Sequence changes in a nanobody directed at GcrA

The target was the GcrA cell cycle regulator from Aureimonas.

Target sequence: MDRRFSPTWTEEEKTKLRDMLRVGRTVRDAAEALGRPVTGVQTMASRLGVASWDSILAPTRERMRDLAAEGWASSRIARRLQVPVEAVDFYTGRIPS

Starting nanobody, numbered sequentially along the chain: QVQLQESGGGLVQAGSSLRLACAATGSISRIYMAGWYRQAPGKQRGMVAIINTFGQTKYADSVKGRFTISRDNAKNTVYLQMNSLKPEDTATYYCHAGLSPSGYSYDEYDNYWGQGTQVTVSS

Backbone model:
């Protein structure tokens, strides 16, 4: 196992990560671009609420649909489940405003 | 100013294929999600196909296996390949994109809609 010290994330790195994931770069691509381990990028993306949509597991996606069926706004669902609002709109298939 | 323009609609016979295109023009920073929606007279607009920034897709059950959504990020264009068309596919098809114009913050995007293109499938 390659063990490298992962220095504290700067605000610039967090911004770059958020941007890369939201324009369709993979976690692996973002890790290469930032020079950070894939697992560290996955963890930071989750903390920023922009975790790769590929990592949103089926139970979470089902919960999105349940909350949508209860009438919750996509932004409220996103906050409750700590996922990007774009992911809520995608997995629920709601008609955008 | 950002605009979406649909093309590729028309009148075809059942069993035919059509390819819709939706070109996003203007100063665009990011496209987060895009899709095709359709509305027949007397019905609500419904999702047909959506595609996210990672290329993952979702389809309405009624079009699975027949329709394919794709995107070309270099051209800011989204496509809907429609095969084995049926009369029940007759509708106005609308393109949607969730995108950020240039100058927006990384967390901001707005929803944009095209004007619609008619697809009519006759028996």
């Amino acid at each position: 196992m390659d063990r490298r010290f992962s220095p504290t994330w700067t605000e610039e790195e967090k911004t770059k990560l958020r941007d890369m994931l939201r324009v369709g770069r993979t976690v692996r691509d973002a890790a290469e671009a930032l020079g950070r381990p894939v697992t560290g990028v996955q963890t930071m993306a989750s903390r920023l609420g922009v975790a790769s949509w590929d990592s949103i597991l089926a139970p979470t996606r089902e919960r999105m649909r349940d909350l949508a069926a209860e009438g919750w706004a996509s932004s409220r669902i996103a906050r409750r489940l700590q996922v990007p609002v774009e992911a809520v709109d995608f997995y629920t298939g709601r008609i955008p405003s | 100013q950002v605009q979406l323009q649909e093309s590729g609609g028309g009148l075809v016979q059942a069993g035919s294929s059509l390819r819709l295109a939706c070109a996003a023009t203007g100063s665009i920073s990011r496209i987060y999600m895009a899709g095709w929606y359709r509305q027949a007279p007397g019905k609500q607009r419904g999702m047909v196909a959506i595609i996210n920034t990672f290329g993952q897709t979702k389809y309405a059950d009624s079009v699975k296996g027949r329709f394919t959504i794709s995107r070309d990020n270099a051209k800011n264009t989204v496509y809907l390949q429609m095969n084995s068309l049926k009369p029940e596919d007759t509708a106005t098809y609308y393109c949607h994109a969730g995108l950020s114009p240039s100058g927006y913050s990384y967390d901001e995007y707005d929803n944009y809609w095209g004007q619609g293109t008619q697809v009519t499938v006759s028996s």

Every structure and binding outcome here came from prediction, and none was measured.

1. The first mutant combined Y106R and Y109A in CDR3. The binder's Tyr106 had hydrogen-bonded to target Arg18, and its Tyr109 had rested on target Val85 and Glu86. According to the prediction, the mutant bound worse than the starting design, which remained the baseline. No reliable pose emerged. Placing arginine near arginine while removing two aromatic rings may have been the cost.

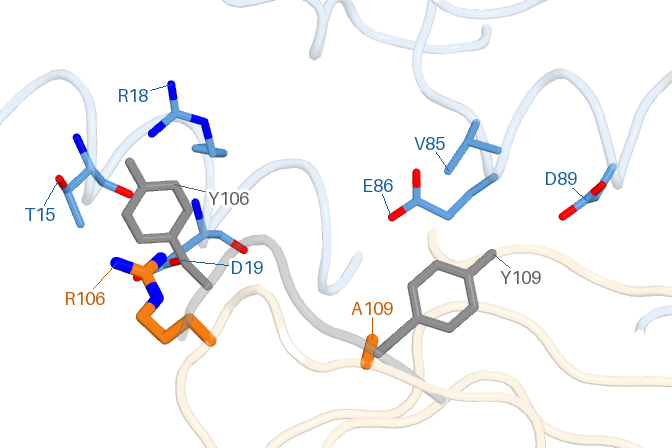
Y106R and Y109A are overlaid on the baseline pose, with old side chains gray, new ones orange, and target residues, including Arg18, Val85 and Glu86, blue. The close-ups each come from a single predicted structure, whose polar contacts are dashed; the text counts only contacts that most of the models share.

2. Next came R30Y, Y32Q and Y106E. In CDR1, Arg30 had formed a salt bridge with target Asp19, and Tyr32 had touched target Arg22 and Glu86. Binder Tyr106 had leaned on target Arg18. Predicted recognition was poorer, and the complex was too uncertain to interpret, though giving up the salt bridge plausibly contributed.

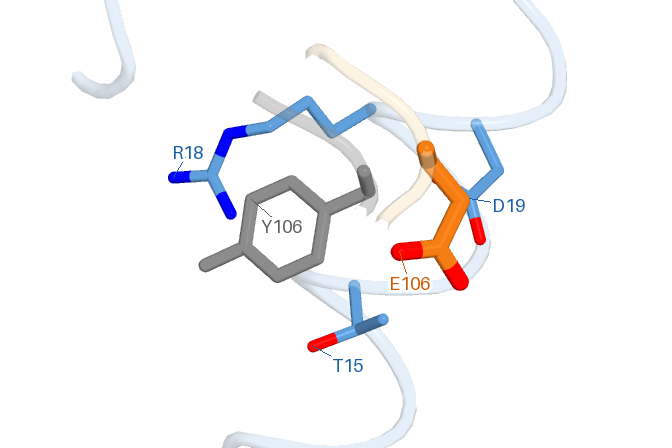
Y106E is overlaid on the baseline pose near target Thr15, Arg18 and Asp19.

3. N52A in CDR2 accompanied P101G and Y109R in CDR3. Binder Asn52 had touched target Trp53 and Phe90, Pro101 had lacked a steady partner, and Tyr109 had covered target Val85 and Glu86. After these replacements, the binder was predicted to hold far more tightly, and all three entered the baseline. In a shifted pose, its Ala52 kept the same neighbors, Arg109 formed a salt bridge with target Asp89, and Tyr32 gained contacts with target Val23, Trp53 and Asp89. Charge pairing and a more flexible loop may both have helped.

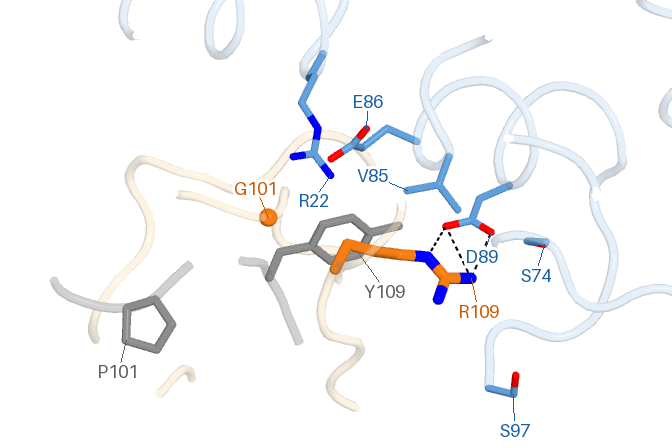
Y109R and P101G appear with target Arg22, Val85, Glu86 and Asp89.

4. This mutant carried M33H, D107Y and N111I. In CDR1, Met33 had lain against target Asp89 and Phe90. In CDR3, Asp107 had paired with target Arg79, and Asn111 had hydrogen-bonded to the backbone of target Ser97. Against the baseline, the mutant ranked far lower for predicted binding. It had no trustworthy pose, but neither the salt bridge nor that hydrogen bond was likely to survive.

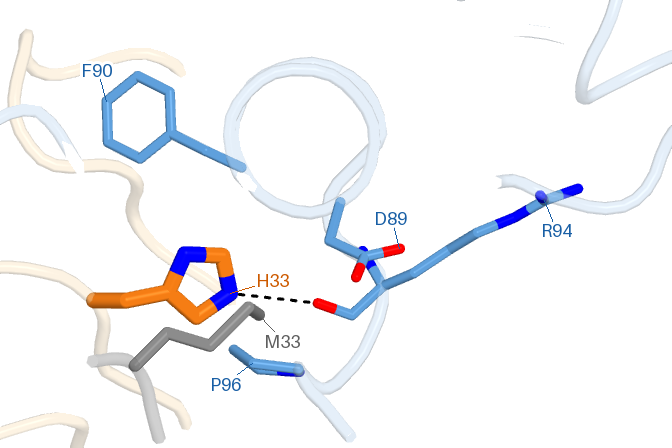
M33H is shown with target Asp89, Phe90, Arg94 and Pro96.

5. Q56H, G101P and D107S came together. Gln56 in CDR2 had hydrogen-bonded to target Tyr91. Binder Gly101 had only grazed the surface, while Asp107 had met target Ser75 and Arg79. The result was a large loss of predicted affinity, with no dependable placement. A stiffer CDR3 lacking one of its acids was a possible cause.

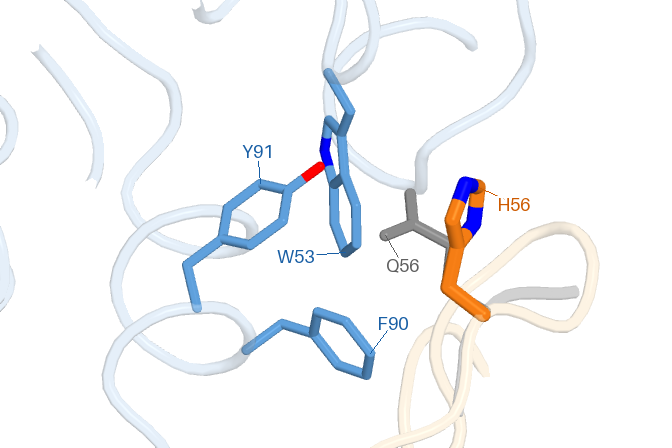
Q56H is overlaid on the baseline pose beside target Trp53, Phe90 and Tyr91.

6. K58Q was paired with D107E. Lys58 in CDR2 had skimmed target Phe90 through Gly93, and binder Asp107 had made the salt bridge to target Arg79. The prediction had this mutant binding better, and both replacements joined the baseline. Binder Gln58 hydrogen-bonded to target Arg65 and rested on Phe90, while the new Glu107 kept the salt bridge. A neutral amide probably suited that arginine better than lysine did, though the longer acid may also have contributed.

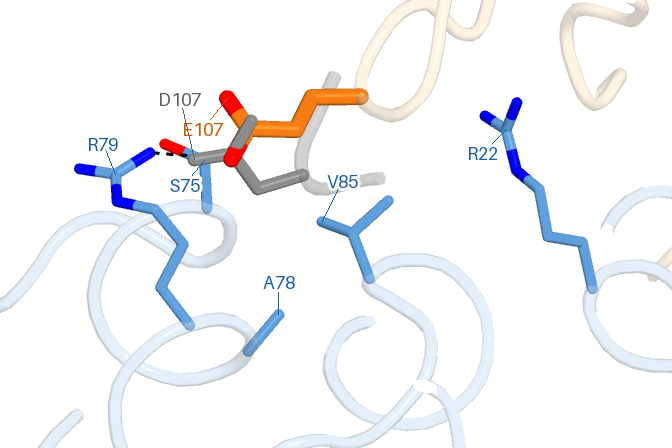
D107E appears with target Ser75, Ala78 and Arg79.

7. Q58W and S102R replaced the binder's Gln58, partner to target Arg65, and its Ser102, a CDR3 residue that had brushed target Asp19 and Arg22. Modelled recognition was far poorer, and no convincing complex formed. Tryptophan may have been too bulky, or the added arginine may have been repelled by target Arg22.

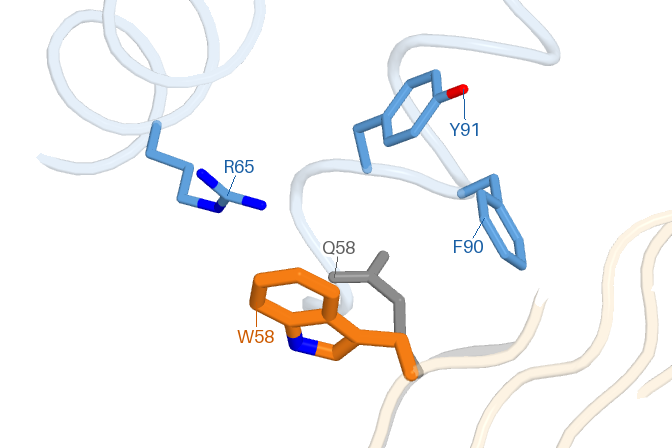
Q58W is overlaid on the baseline pose near target Arg65, Phe90 and Tyr91.

8. R30D, Q56L and E107T altered the binder's polar links to target Asp19, Tyr91 and Arg79, respectively. Afterward, the binder was expected to hold far more loosely. Its Asp30 and Thr107 had no lasting contacts, and Leu56 lay on target Trp53 and Phe90 without the old hydrogen bond. Two CDR3 backbone bonds to target Arg22 also disappeared. Hydrophobic packing apparently could not make up for these polar losses.

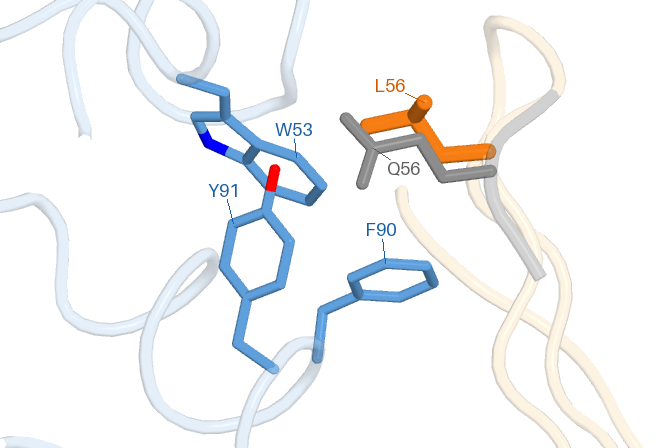
Q56L is shown beside target Trp53, Phe90 and Tyr91.

9. A52N arrived with E108K. Binder Ala52 had sat against target Trp53 and Phe90, and the backbone of Glu108 in CDR3 had hydrogen-bonded to target Arg22. Compared with the baseline, the mutant ranked far lower for computed binding. Its Asn52 touched the same rings, but Lys108 made no steady contact, and Phe54 left target Val23 and Arg25. Charge reversal near target Arg22 or crowding in CDR2 could have been responsible.

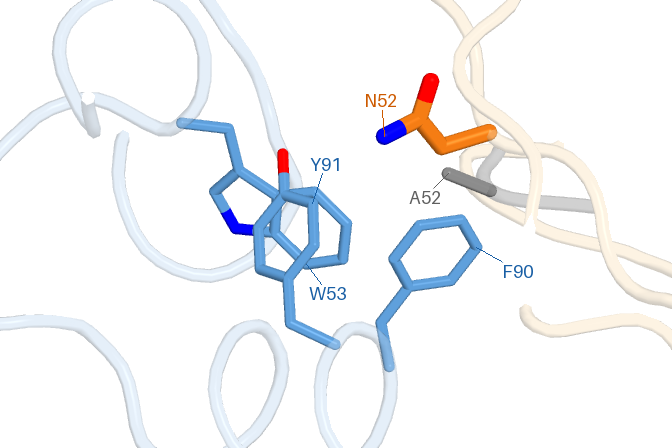
A52N appears with target Trp53, Phe90 and Tyr91.

10. Q56H, Q58K and G103Y changed the glutamines bonded to target Tyr91 and Arg65, plus a CDR3 glycine lightly touching target Thr15 and Asp19. Predicted affinity fell sharply. The binder moved, and although His56 found a hydrogen bond to target Asp54, Lys58 sat near target Arg65 and binder Arg30 lost its salt bridge. Repulsion between the positive side chains may have contributed.

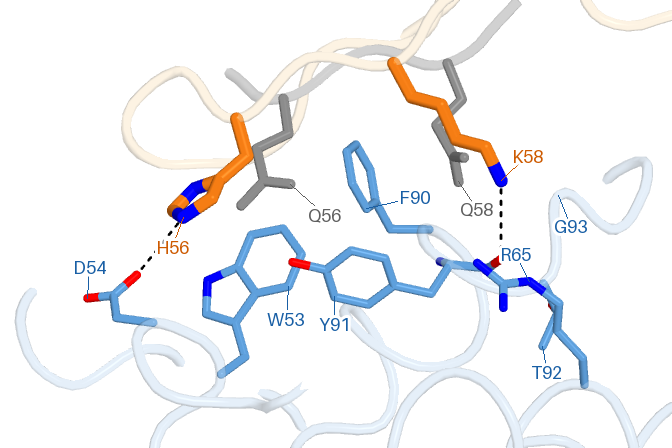
Q56H and Q58K are shown with target Trp53, Asp54, Arg65, Phe90 and Tyr91.

11. Q58R and N111S replaced amides that had hydrogen-bonded to target Arg65 and Ser97, the second also resting on target Pro96. By prediction, this mutant bound far worse. Binder Arg58 reached the backbone of target Tyr91 but brought positive charge near Arg65, and the new Ser111 scarcely reached the target. Binder Arg30 again lost its salt bridge. Repulsion and reduced packing were both plausible causes.

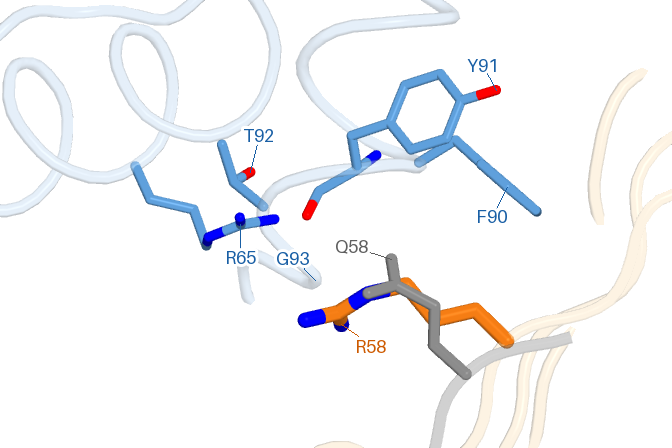
Q58R appears near target Arg65, Phe90 and Tyr91.

12. G101P and E107S both lay in CDR3. In this baseline, the Gly101 backbone had hydrogen-bonded to target Arg22, and Glu107 had paired with target Arg79. Computed recognition was much poorer. In an altered pose, binder Pro101 had no stable contact and Ser107 merely grazed target Asp19. A new salt bridge from binder Arg109 to target Glu86 seemingly could not offset the more rigid loop and missing acid.

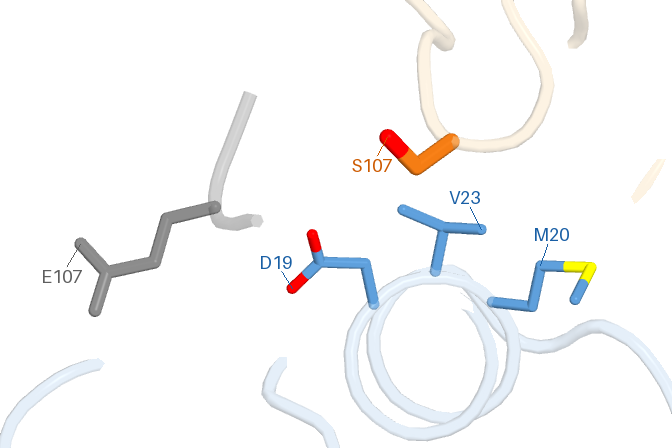
E107S is shown near target Asp19, Met20 and Val23, with the old binder overlaid on the new pose.

13. I51Y accompanied S105P. Ile51 in CDR2 had only brushed target Phe90, while Ser105 in CDR3 had bonded to target Arg22 through its backbone. With these replacements, the binder was predicted to hold much more loosely. Its Tyr51 had no consistent partner, and Pro105 kept only a glancing contact with target Arg22. These small contact changes did not explain so large a drop, though either loop may have been distorted.

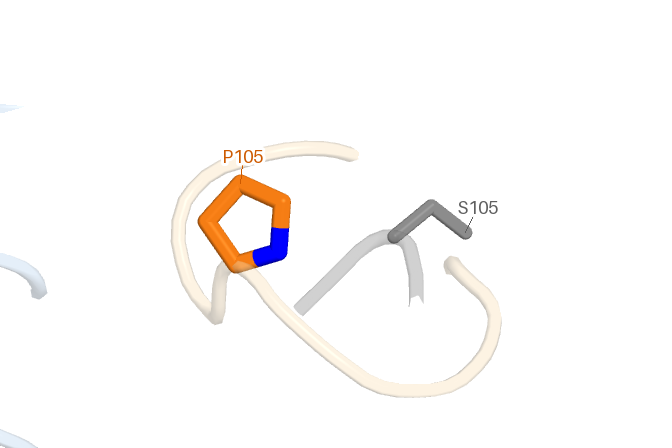
S105P is shown with the old binder overlaid on the new pose and no target residue close enough to draw.

14. M33W, F54D and E107S spanned all three binder loops. Met33 had touched target Asp89 and Phe90, Phe54 had lain along target Val23, Gly24 and Arg25, and Glu107 had paired with target Arg79. The mutant ranked far below the baseline for predicted binding, and its placement was unresolved. Crowding, lost aromatic packing and the missing acid were all candidate reasons.

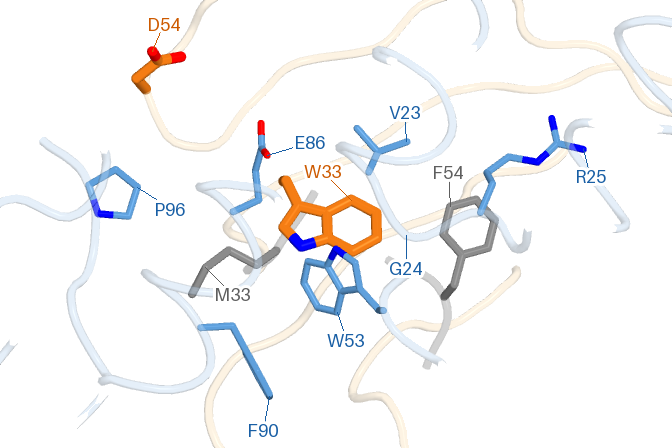
M33W and F54D appear with target Val23, Gly24, Arg25, Trp53 and Phe90.

15. Y32D came with T57S. Binder Tyr32 had nestled among target Val23, Trp53, Glu86 and Asp89, hydrogen-bonding to the last, whereas Thr57 in CDR2 had hardly touched target Phe90. The pair brought a large predicted affinity loss. The binder shifted, with Asp32 making no steady contact and Ser57 still peripheral. Putting a small acid beside two target acids seemed the likelier cause, although it was not tested alone.

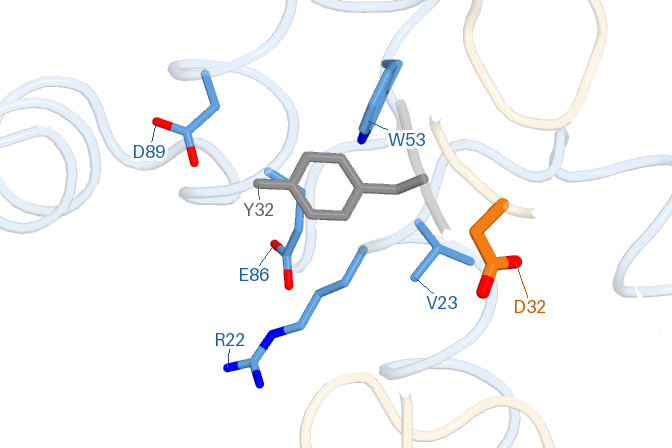
Y32D is shown with target Val23, Trp53, Glu86 and Asp89.

16. Y32R, T57W and R109H changed those same two positions along with binder Arg109, which had rested on target Val85 and paired with Asp89. According to the prediction, the mutant bound far worse. In a rearranged complex, binder Arg32 touched target Gly24 and Trp53, while the binder's Trp57 stayed marginal and its His109 had no steady partner. CDR3 gained contacts with target Ala78, Arg79 and Val85, but these apparently could not replace the links to target Asp89.

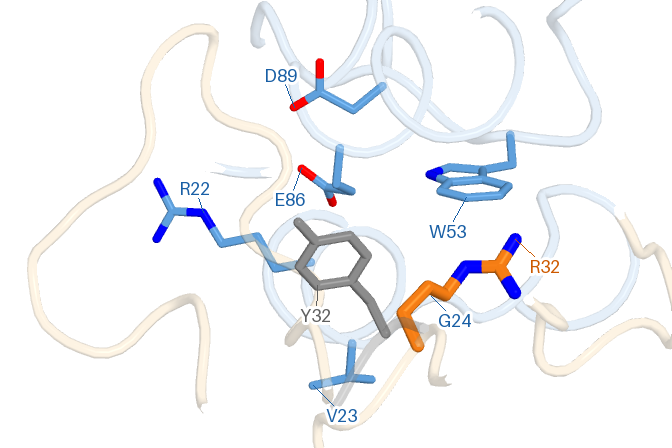
Y32R appears with target Gly24, Trp53, Glu86 and Asp89.

The best design was mutant 6, carrying N52A, K58Q, P101G, D107E and Y109R. It had a confidently modelled interface and was predicted to bind far better than the start.

Its sequence: QVQLQESGGGLVQAGSSLRLACAATGSISRIYMAGWYRQAPGKQRGMVAIIATFGQTQYADSVKGRFTISRDNAKNTVYLQMNSLKPEDTATYYCHAGLSGSGYSYEERDNYWGQGTQVTVSS

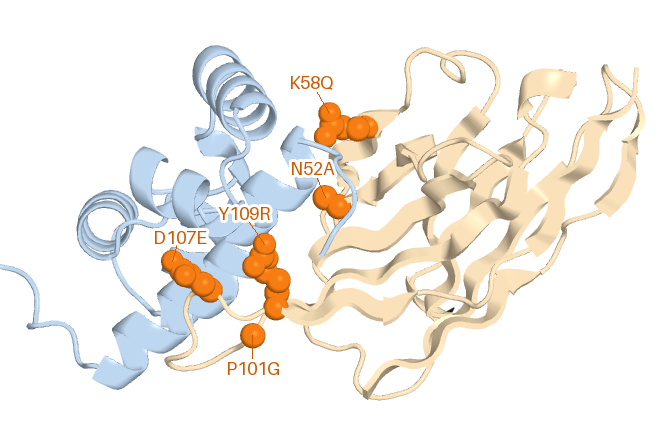
The whole final complex is shown with the target pale blue, the binder pale orange and the side chains that differ from the start as orange spheres.

Because replacements always came in groups, the preferences at single positions are inferences. The predictions favored matched charges: binder Arg30 opposite target Asp19, Arg109 opposite target Asp89, and an acid at 107 opposite target Arg79. Around target Val23, Trp53 and Phe90, they favored the binder's aromatic Tyr32 and Phe54, flexible Met33 and small Ala52. Neutral glutamines at binder positions 56 and 58 supplied hydrogen bonds to target Tyr91 and Arg65. A CDR3 with Gly101 offered its backbone to target Arg22, while binder Asn111 joined framework Tyr37 and Trp113 around target Pro96.

The predictions disfavored mutants with proline at binder position 101 or 105, a positive or bulky residue at 58, or a charge in place of Tyr32, and they went against every mutant that gave up one of the three salt-bridging charges.